Editing a minibinder against septicolysin

An arginine of the bacterial protein septicolysin sits where the starting minibinder both hydrogen-bonds and packs against the target's helices. The binder, 65 residues long, docks mainly through its third helix, the following loop and its fourth helix. All structures and binding outcomes here come from a model, and none is measured.

Target sequence: MKLAEALNLRADLNKRISQLRMRLLSNAKVQENDVPAEDPEDLITELNQCLIEFEEIIGRINTTNCKTFYNDMSITELLAKRDAMALKASILRDFLVSASEKIDRYSNKEIRILSTVDVRKFQIEVDKISKELRQLDTKLQELNWTTELL

Starting binder: MRELSEEEAEKLVDEAANGDYSLAEELFTPEAFDEFYNLQWQFLWSNALTYEEVIRKIRDLYRRQ

Predicted complex (target, then binder):
């Protein structure tokens, strides 16, 4: 099985587990003289099976990510790089919103609040990071489809 | 601003898993779409989010865009 197929299976199991949670909650109580639409014991049995499969597939994905390399970086390291870049882009976007605010405040102490930076320079940096993120995501998807799950 | 239903958010997730972003491009501004795409990545490819978490975050994103 390809790594991408395993990732899809993990996502499907995650969705099934979430749906089982909601089905269990919906069947936790019934009106007097009624039965639940679904038997909670059957739902728990299915949940346990999904969790066994989920545990196994996570383990195999993580092992594969640690042992698969592109340009001397494992997939695990590439995912860490992606996460750091995404966080930097998010922080810089928030910073640019704050720095781009027009501030016209009057103070009895004659204190002004001014932008500390060239907003255009940092907008270019955010756009560059966003482009690099999309390129990295494309490479990671290519690796996911070409790598065999260990 | 209209609220995004749980079912609409689930549809966005299912379509994104199949590479279809047309509904998300219709519903989100360009800036919010970039954040939506990152949420999908975190759920599908990095296992950073549970299904319940990604659905909640998508609905919150739609509200605040």

Edits are always to the binder. Each mutant is compared with the working design, the best so far, and its edits are kept only where stated.

1. Do S46K and Y51L make this a weaker binder? Yes, predictably so in the model, which finds no reliable pose. In helix 3, S46 only grazes target R10 and L79, while Y51 in helix 4 rests on target N14, K15 and S18. Leucine may cover that patch poorly, but either edit could be responsible.

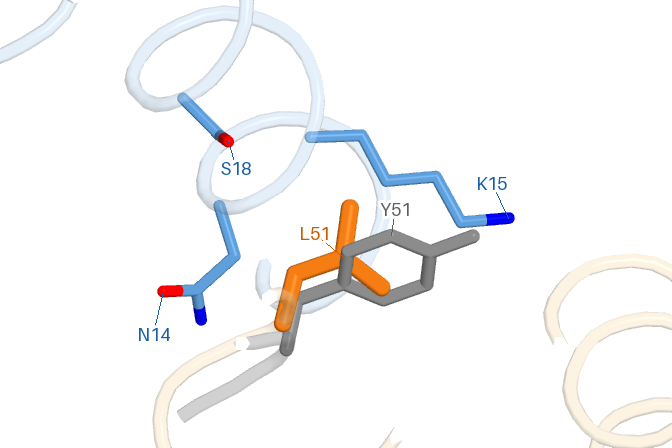
Y51L beside target N14, K15 and S18, with the old side chain gray, the new one orange and target residues blue. Each close-up shows one of several predicted models, with close polar atoms joined by dashes; the text goes by what most predictions agree on, which may be fewer bonds.

2. Do D34S and Y37W improve binding, or are they a liability? Neither; they are predicted to be neutral. Both lie in helix 3. S34 brushes target R93, and W37 trades tyrosine's hydrogen bond to target Q141 for one to D137, perhaps an even exchange.

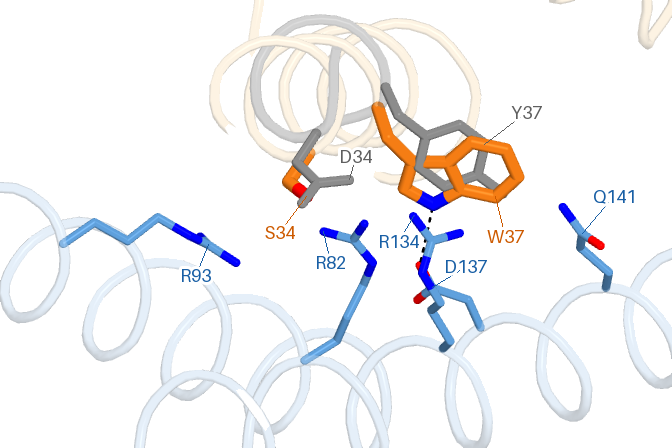
Y37W and D34S near target R93, D137 and Q141.

3. Do N38Y, W41M and N47Y weaken or strengthen binding? They weaken it in the prediction, and the pose becomes uncertain. The edits replace N38's hydrogen bond to target R82, W41's packing on target R82, D137, L140 and Q141, and loop residue N47's packing on target R10. No single cause can be identified.

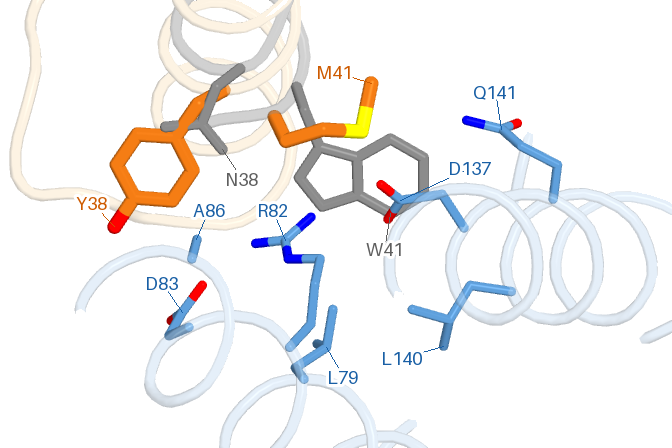
W41M and N38Y near target R82, D137, L140 and Q141.

4. Does N47D give the target a stronger partner? No, a computationally equivalent one. The loop aspartate only skims target R10, where asparagine packs, and forms no salt bridge. A new backbone hydrogen bond from binder S46 to R10 may compensate.

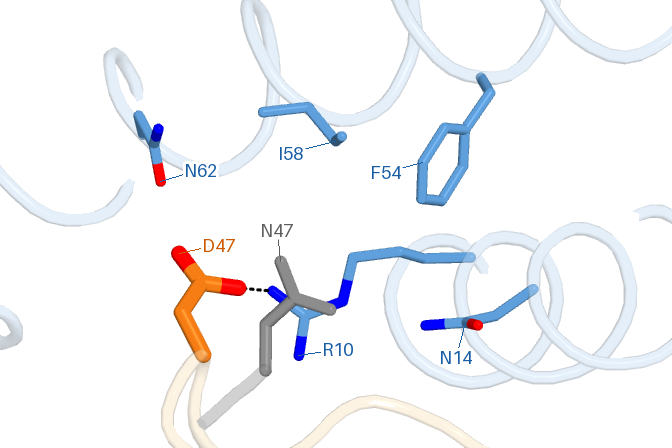
N47D near target R10 and N62.

5. Would S46R change how the binder holds the target? Yes, it is predicted to bind far more strongly. Where serine hardly reaches the target, arginine lays its long chain on target L79 and forms a salt bridge with D83, which probably explains the gain. Binder L49 also gains a backbone hydrogen bond to target N14. S46R enters the working design.

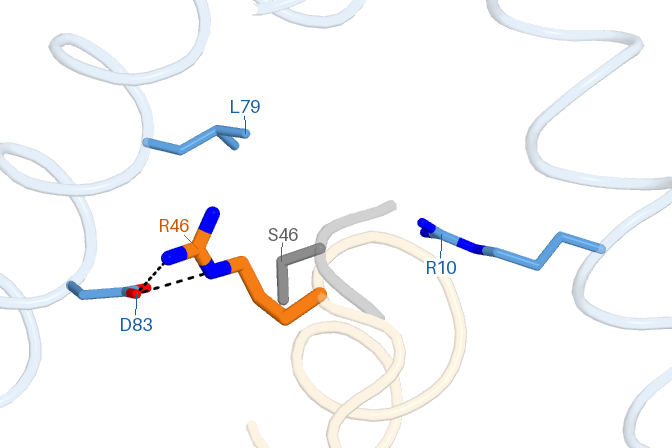
S46R beside target R10, L79 and D83.

6. Would the D34S, N47Q, Y51R mutant outcompete the working design? No, it is expected to lose badly, with no dependable pose. Arginine replaces a ring lying against target K15, so repulsion is possible, though the accompanying edits prevent a firm assignment.

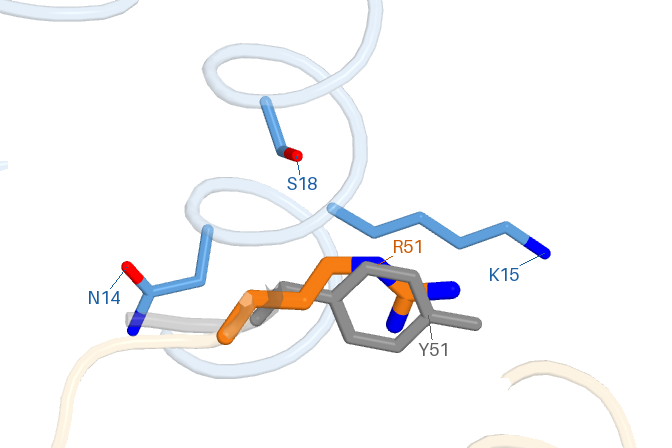
Y51R near target N14, K15 and S18.

7. Do R46H, N47I and Y51W make a weaker binder? Yes, weaker as modelled. H46 hydrogen-bonds to target D83 but loses arginine's salt bridge and packing on L79. I47 packs on target R10 and I58, and W51 retains packing on target K15 and S18. The shorter, largely uncharged histidine is a plausible cause.

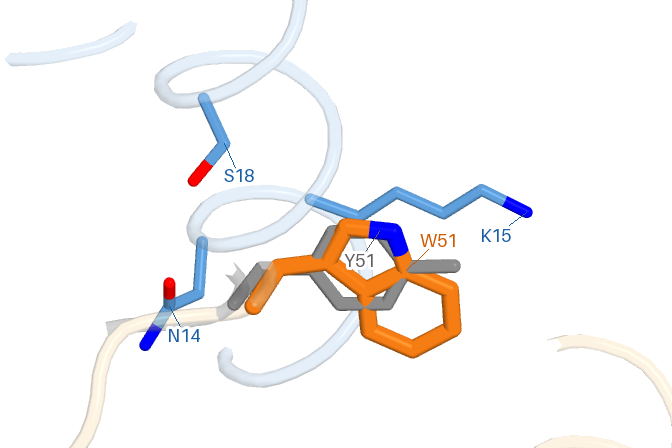
Y51W against target N14, K15 and S18.

8. Do P30E, W41M and N47G help binding or hinder it? They improve predicted binding. E30 in helix 3 makes no steady contact, M41 keeps only the packing on target R82, and G47 scarcely meets target R10. Yet binder Q42 now hydrogen-bonds to target D83, and binder W45 packs on target L79 and R82. Smaller side chains may let the helix settle differently. All three edits are kept.

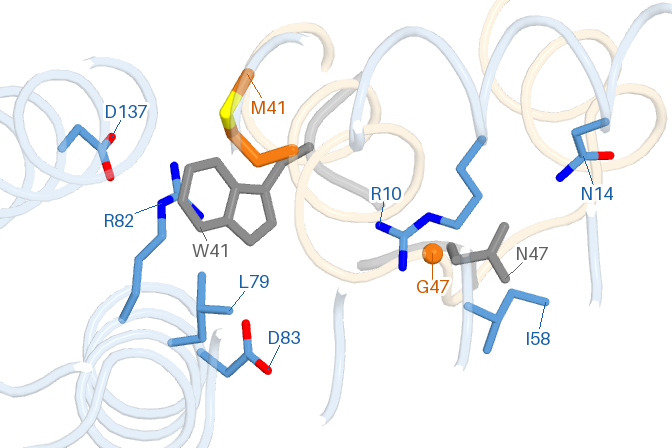
W41M and N47G near target R10, R82 and D137.

9. Do M41V, F43Y and L44Y weaken or strengthen binding? They greatly weaken computed binding. In helix 3, V41 still meets target R82, but Y43 loses packing on target N14 and Y44 loses it on target L7 and N8. Y43's new hydrogen bond to the backbone of target A11 apparently cannot make up for this. The hydroxyls may suit these close-packed spots poorly.

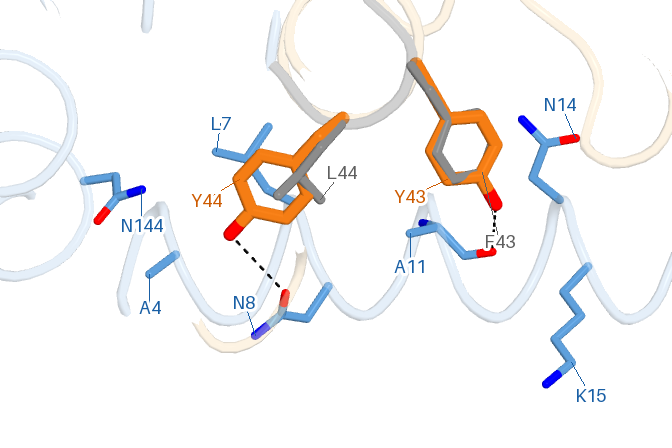
L44Y and F43Y near target L7, N8, A11 and N14.

10. Do Y37V, L49A and E52D offer the target a stronger partner? No, an equivalent one by prediction. V37 touches the target as lightly as tyrosine does, and A49 in the loop keeps the backbone hydrogen bond to target N14, which needs no particular side chain. In helix 4, the shorter D52 gives up the salt bridge to target R21, suggesting that it is dispensable.

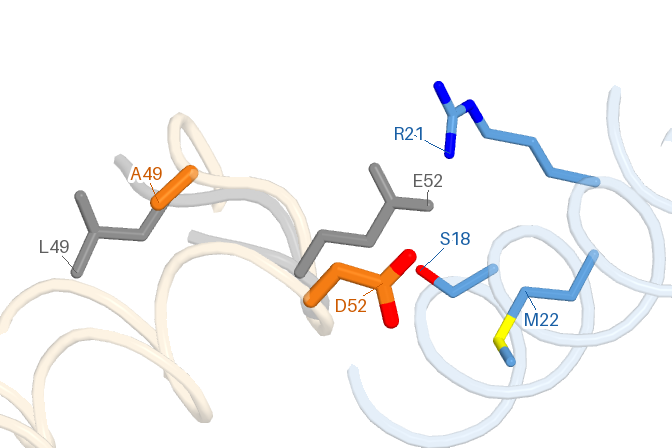
E52D and L49A near target S18, R21 and M22.

11. Would M41E and E52D alter binding? Yes, modelled binding is far weaker. E41 forms a salt bridge with target R82 but brings negative charge close to target D83, and binder Q42 loses its bond to D83. D52 again lacks the bridge to target R21. Since mutant 10 tolerates that, E41 is the likelier cause.

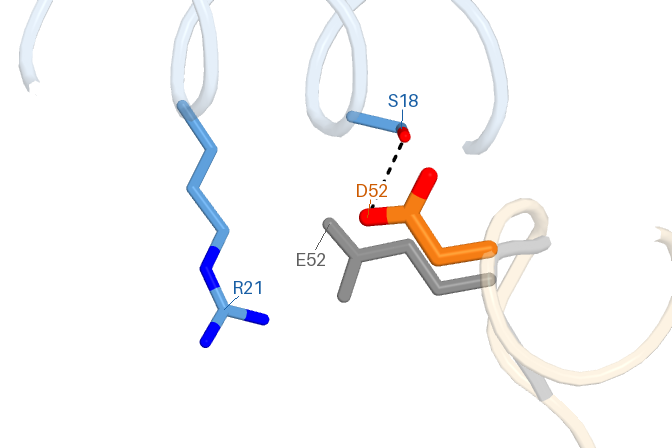
E52D beside target S18 and R21.

12. Would the L44R mutant outcompete the working design? Plausibly not; the model has them evenly matched. R44 still packs on target L7 and adds hydrogen bonds to target N8, N144 and the A4 backbone. Binder Q42 loses its bond to target D83 and binder W45 shifts its packing, perhaps cancelling the gain.

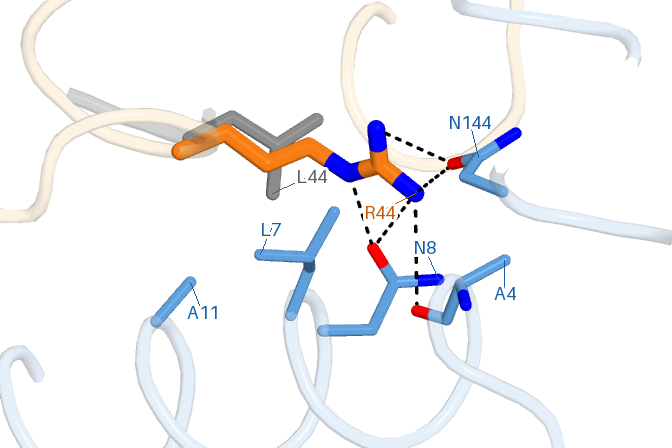
L44R among target A4, L7, N8 and N144.

13. Do N38L, Y51E and E52D make a weaker binder? Yes, far weaker in the prediction, without a trustworthy pose. Leucine cannot reproduce N38's hydrogen bond to target R82, and glutamate lacks Y51's ring for packing on target K15 and S18. Either loss could matter.

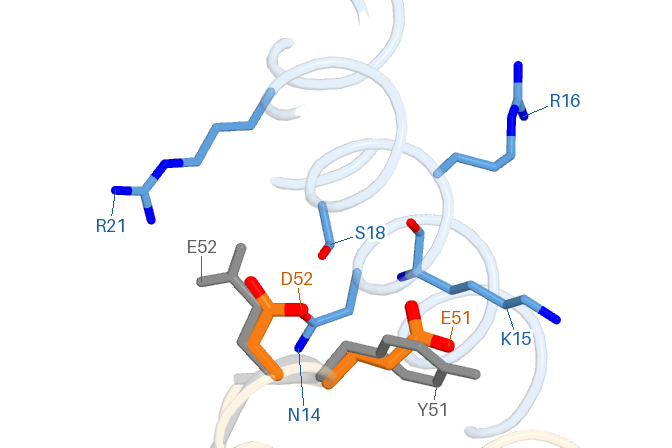
Y51E and E52D, laid onto the earlier design's pose, near target N14, K15, S18 and R21.

14. Is Y37S an improvement or a liability? It is a predicted liability. Serine, like tyrosine, only brushes target R82 and D137, so the local contacts do not explain this. Elsewhere, binder Q42, L44 and W45 lose contacts with target D83, N8 and R82 respectively, which suggests a shift of helix 3.

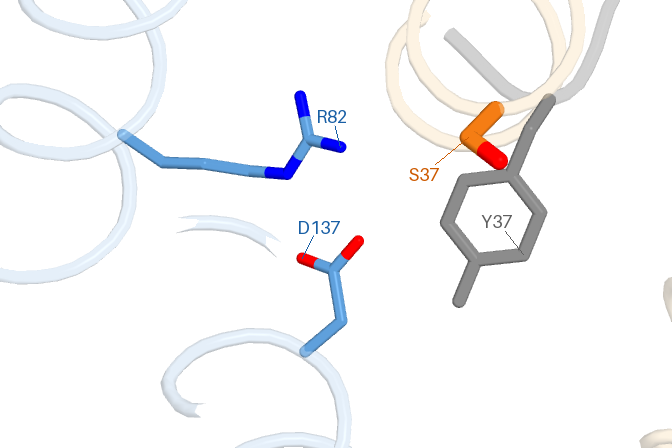
Y37S near target R82 and D137.

15. Does Y51W weaken or strengthen binding? Neither; computed binding holds steady. Tryptophan loses packing on target N14 but keeps the backbone hydrogen bond to it and still covers K15 and S18. Either ring seems to serve, which points to the other edits in mutant 7.

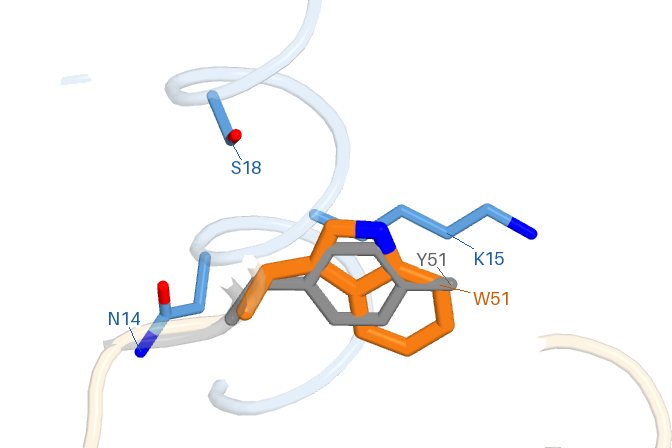
Y51W beside target N14, K15 and S18.

16. Does Y37N give the target a stronger partner? No, a weaker one is predicted. N37 makes only faint contact with target R82, and binder L44 and W45 again lose packing on target N8 and R82. Serine and asparagine both favor helices less than tyrosine does, but the contacts leave the cause open.

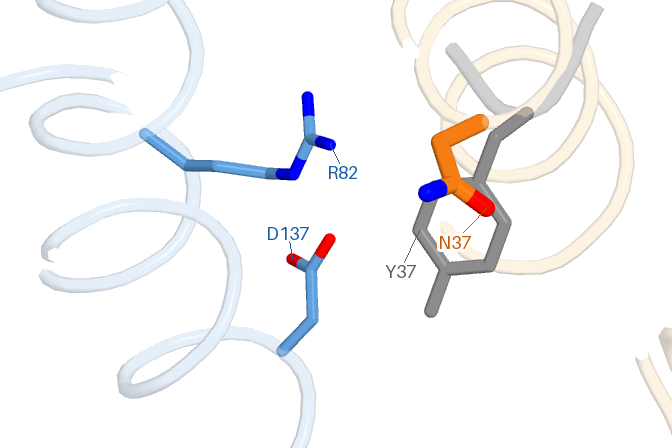
Y37N near target R82 and D137.

17. Would Y37R, L44F and L49F change binding? Yes, it is expected to be stronger. R37 forms a salt bridge with target D137 and packs on R134, despite the like charges of R82 and R134 nearby. Binder D34 gains a bridge to target R134 and a hydrogen bond to S130. F44 and F49 preserve the leucines' contacts. The charge network may drive the gain, though no edit is isolated. All three are carried forward.

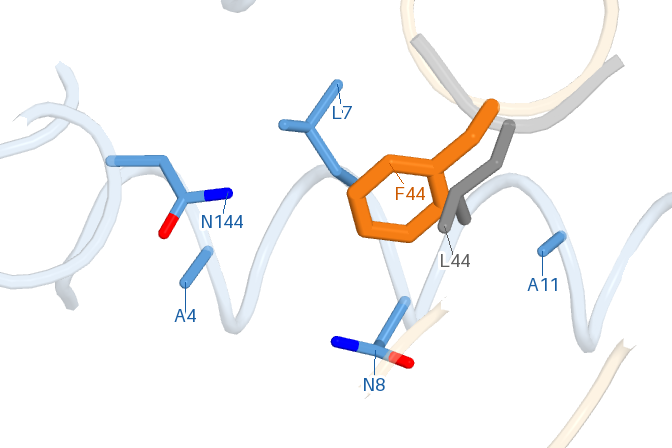
L44F beside target L7 and N8.

18. Would the E10D, G47N mutant outcompete the working design? Yes, the model suggests it would. In helix 1, D10 makes a salt bridge with target K15, which glutamate only grazes. The restored N47 packs on target R10 and F54 and hydrogen-bonds to N14, as glycine does not. Either edit may contribute, and both are kept.

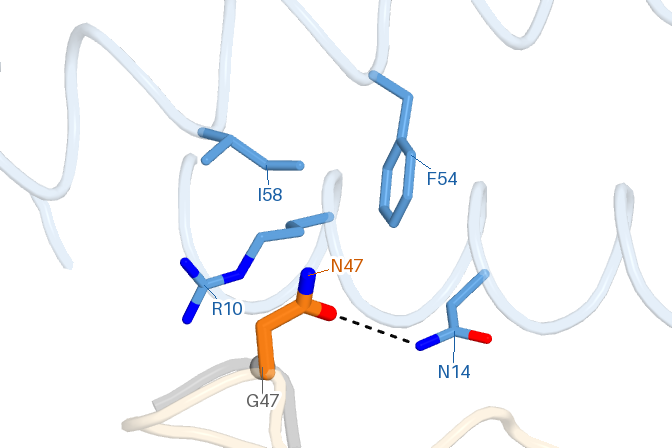
G47N among target R10, N14 and F54.

Mutant 18 is the best design overall, predicted to bind far better than the start. It carries E10D, P30E, Y37R, W41M, L44F, S46R and L49F.

Final binder: MRELSEEEADKLVDEAANGDYSLAEELFTEEAFDEFRNLQMQFFWRNAFTYEEVIRKIRDLYRRQ

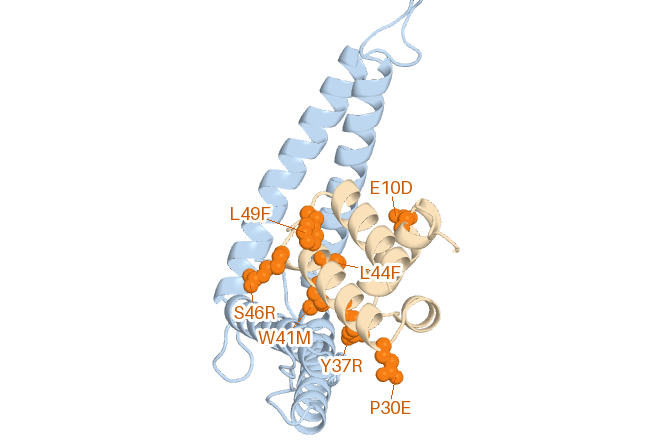
The final complex, with the target pale blue, the binder pale orange and side chains that differ from the start as orange spheres.

The predictions most clearly favor arginine at binder position 46, spanning target L79 and D83. They also favor a nonpolar core of binder M41, F43, F44 and W45, with binder N38 and Q42 hydrogen-bonding to target R82 and D83. Position 51 suits an aromatic ring over target K15 and S18. With less certainty, since these gains come in groups, they favor binder R37 facing target D137, binder D10 facing target K15, and asparagine at 47 by target R10. Binder positions 49 and 52 appear more forgiving.

The predictions disfavor serine or asparagine at binder position 37. Combined edits also warn against negative charge at 41, histidine at 46, tyrosines together at 43 and 44, and loss of the ring at 51.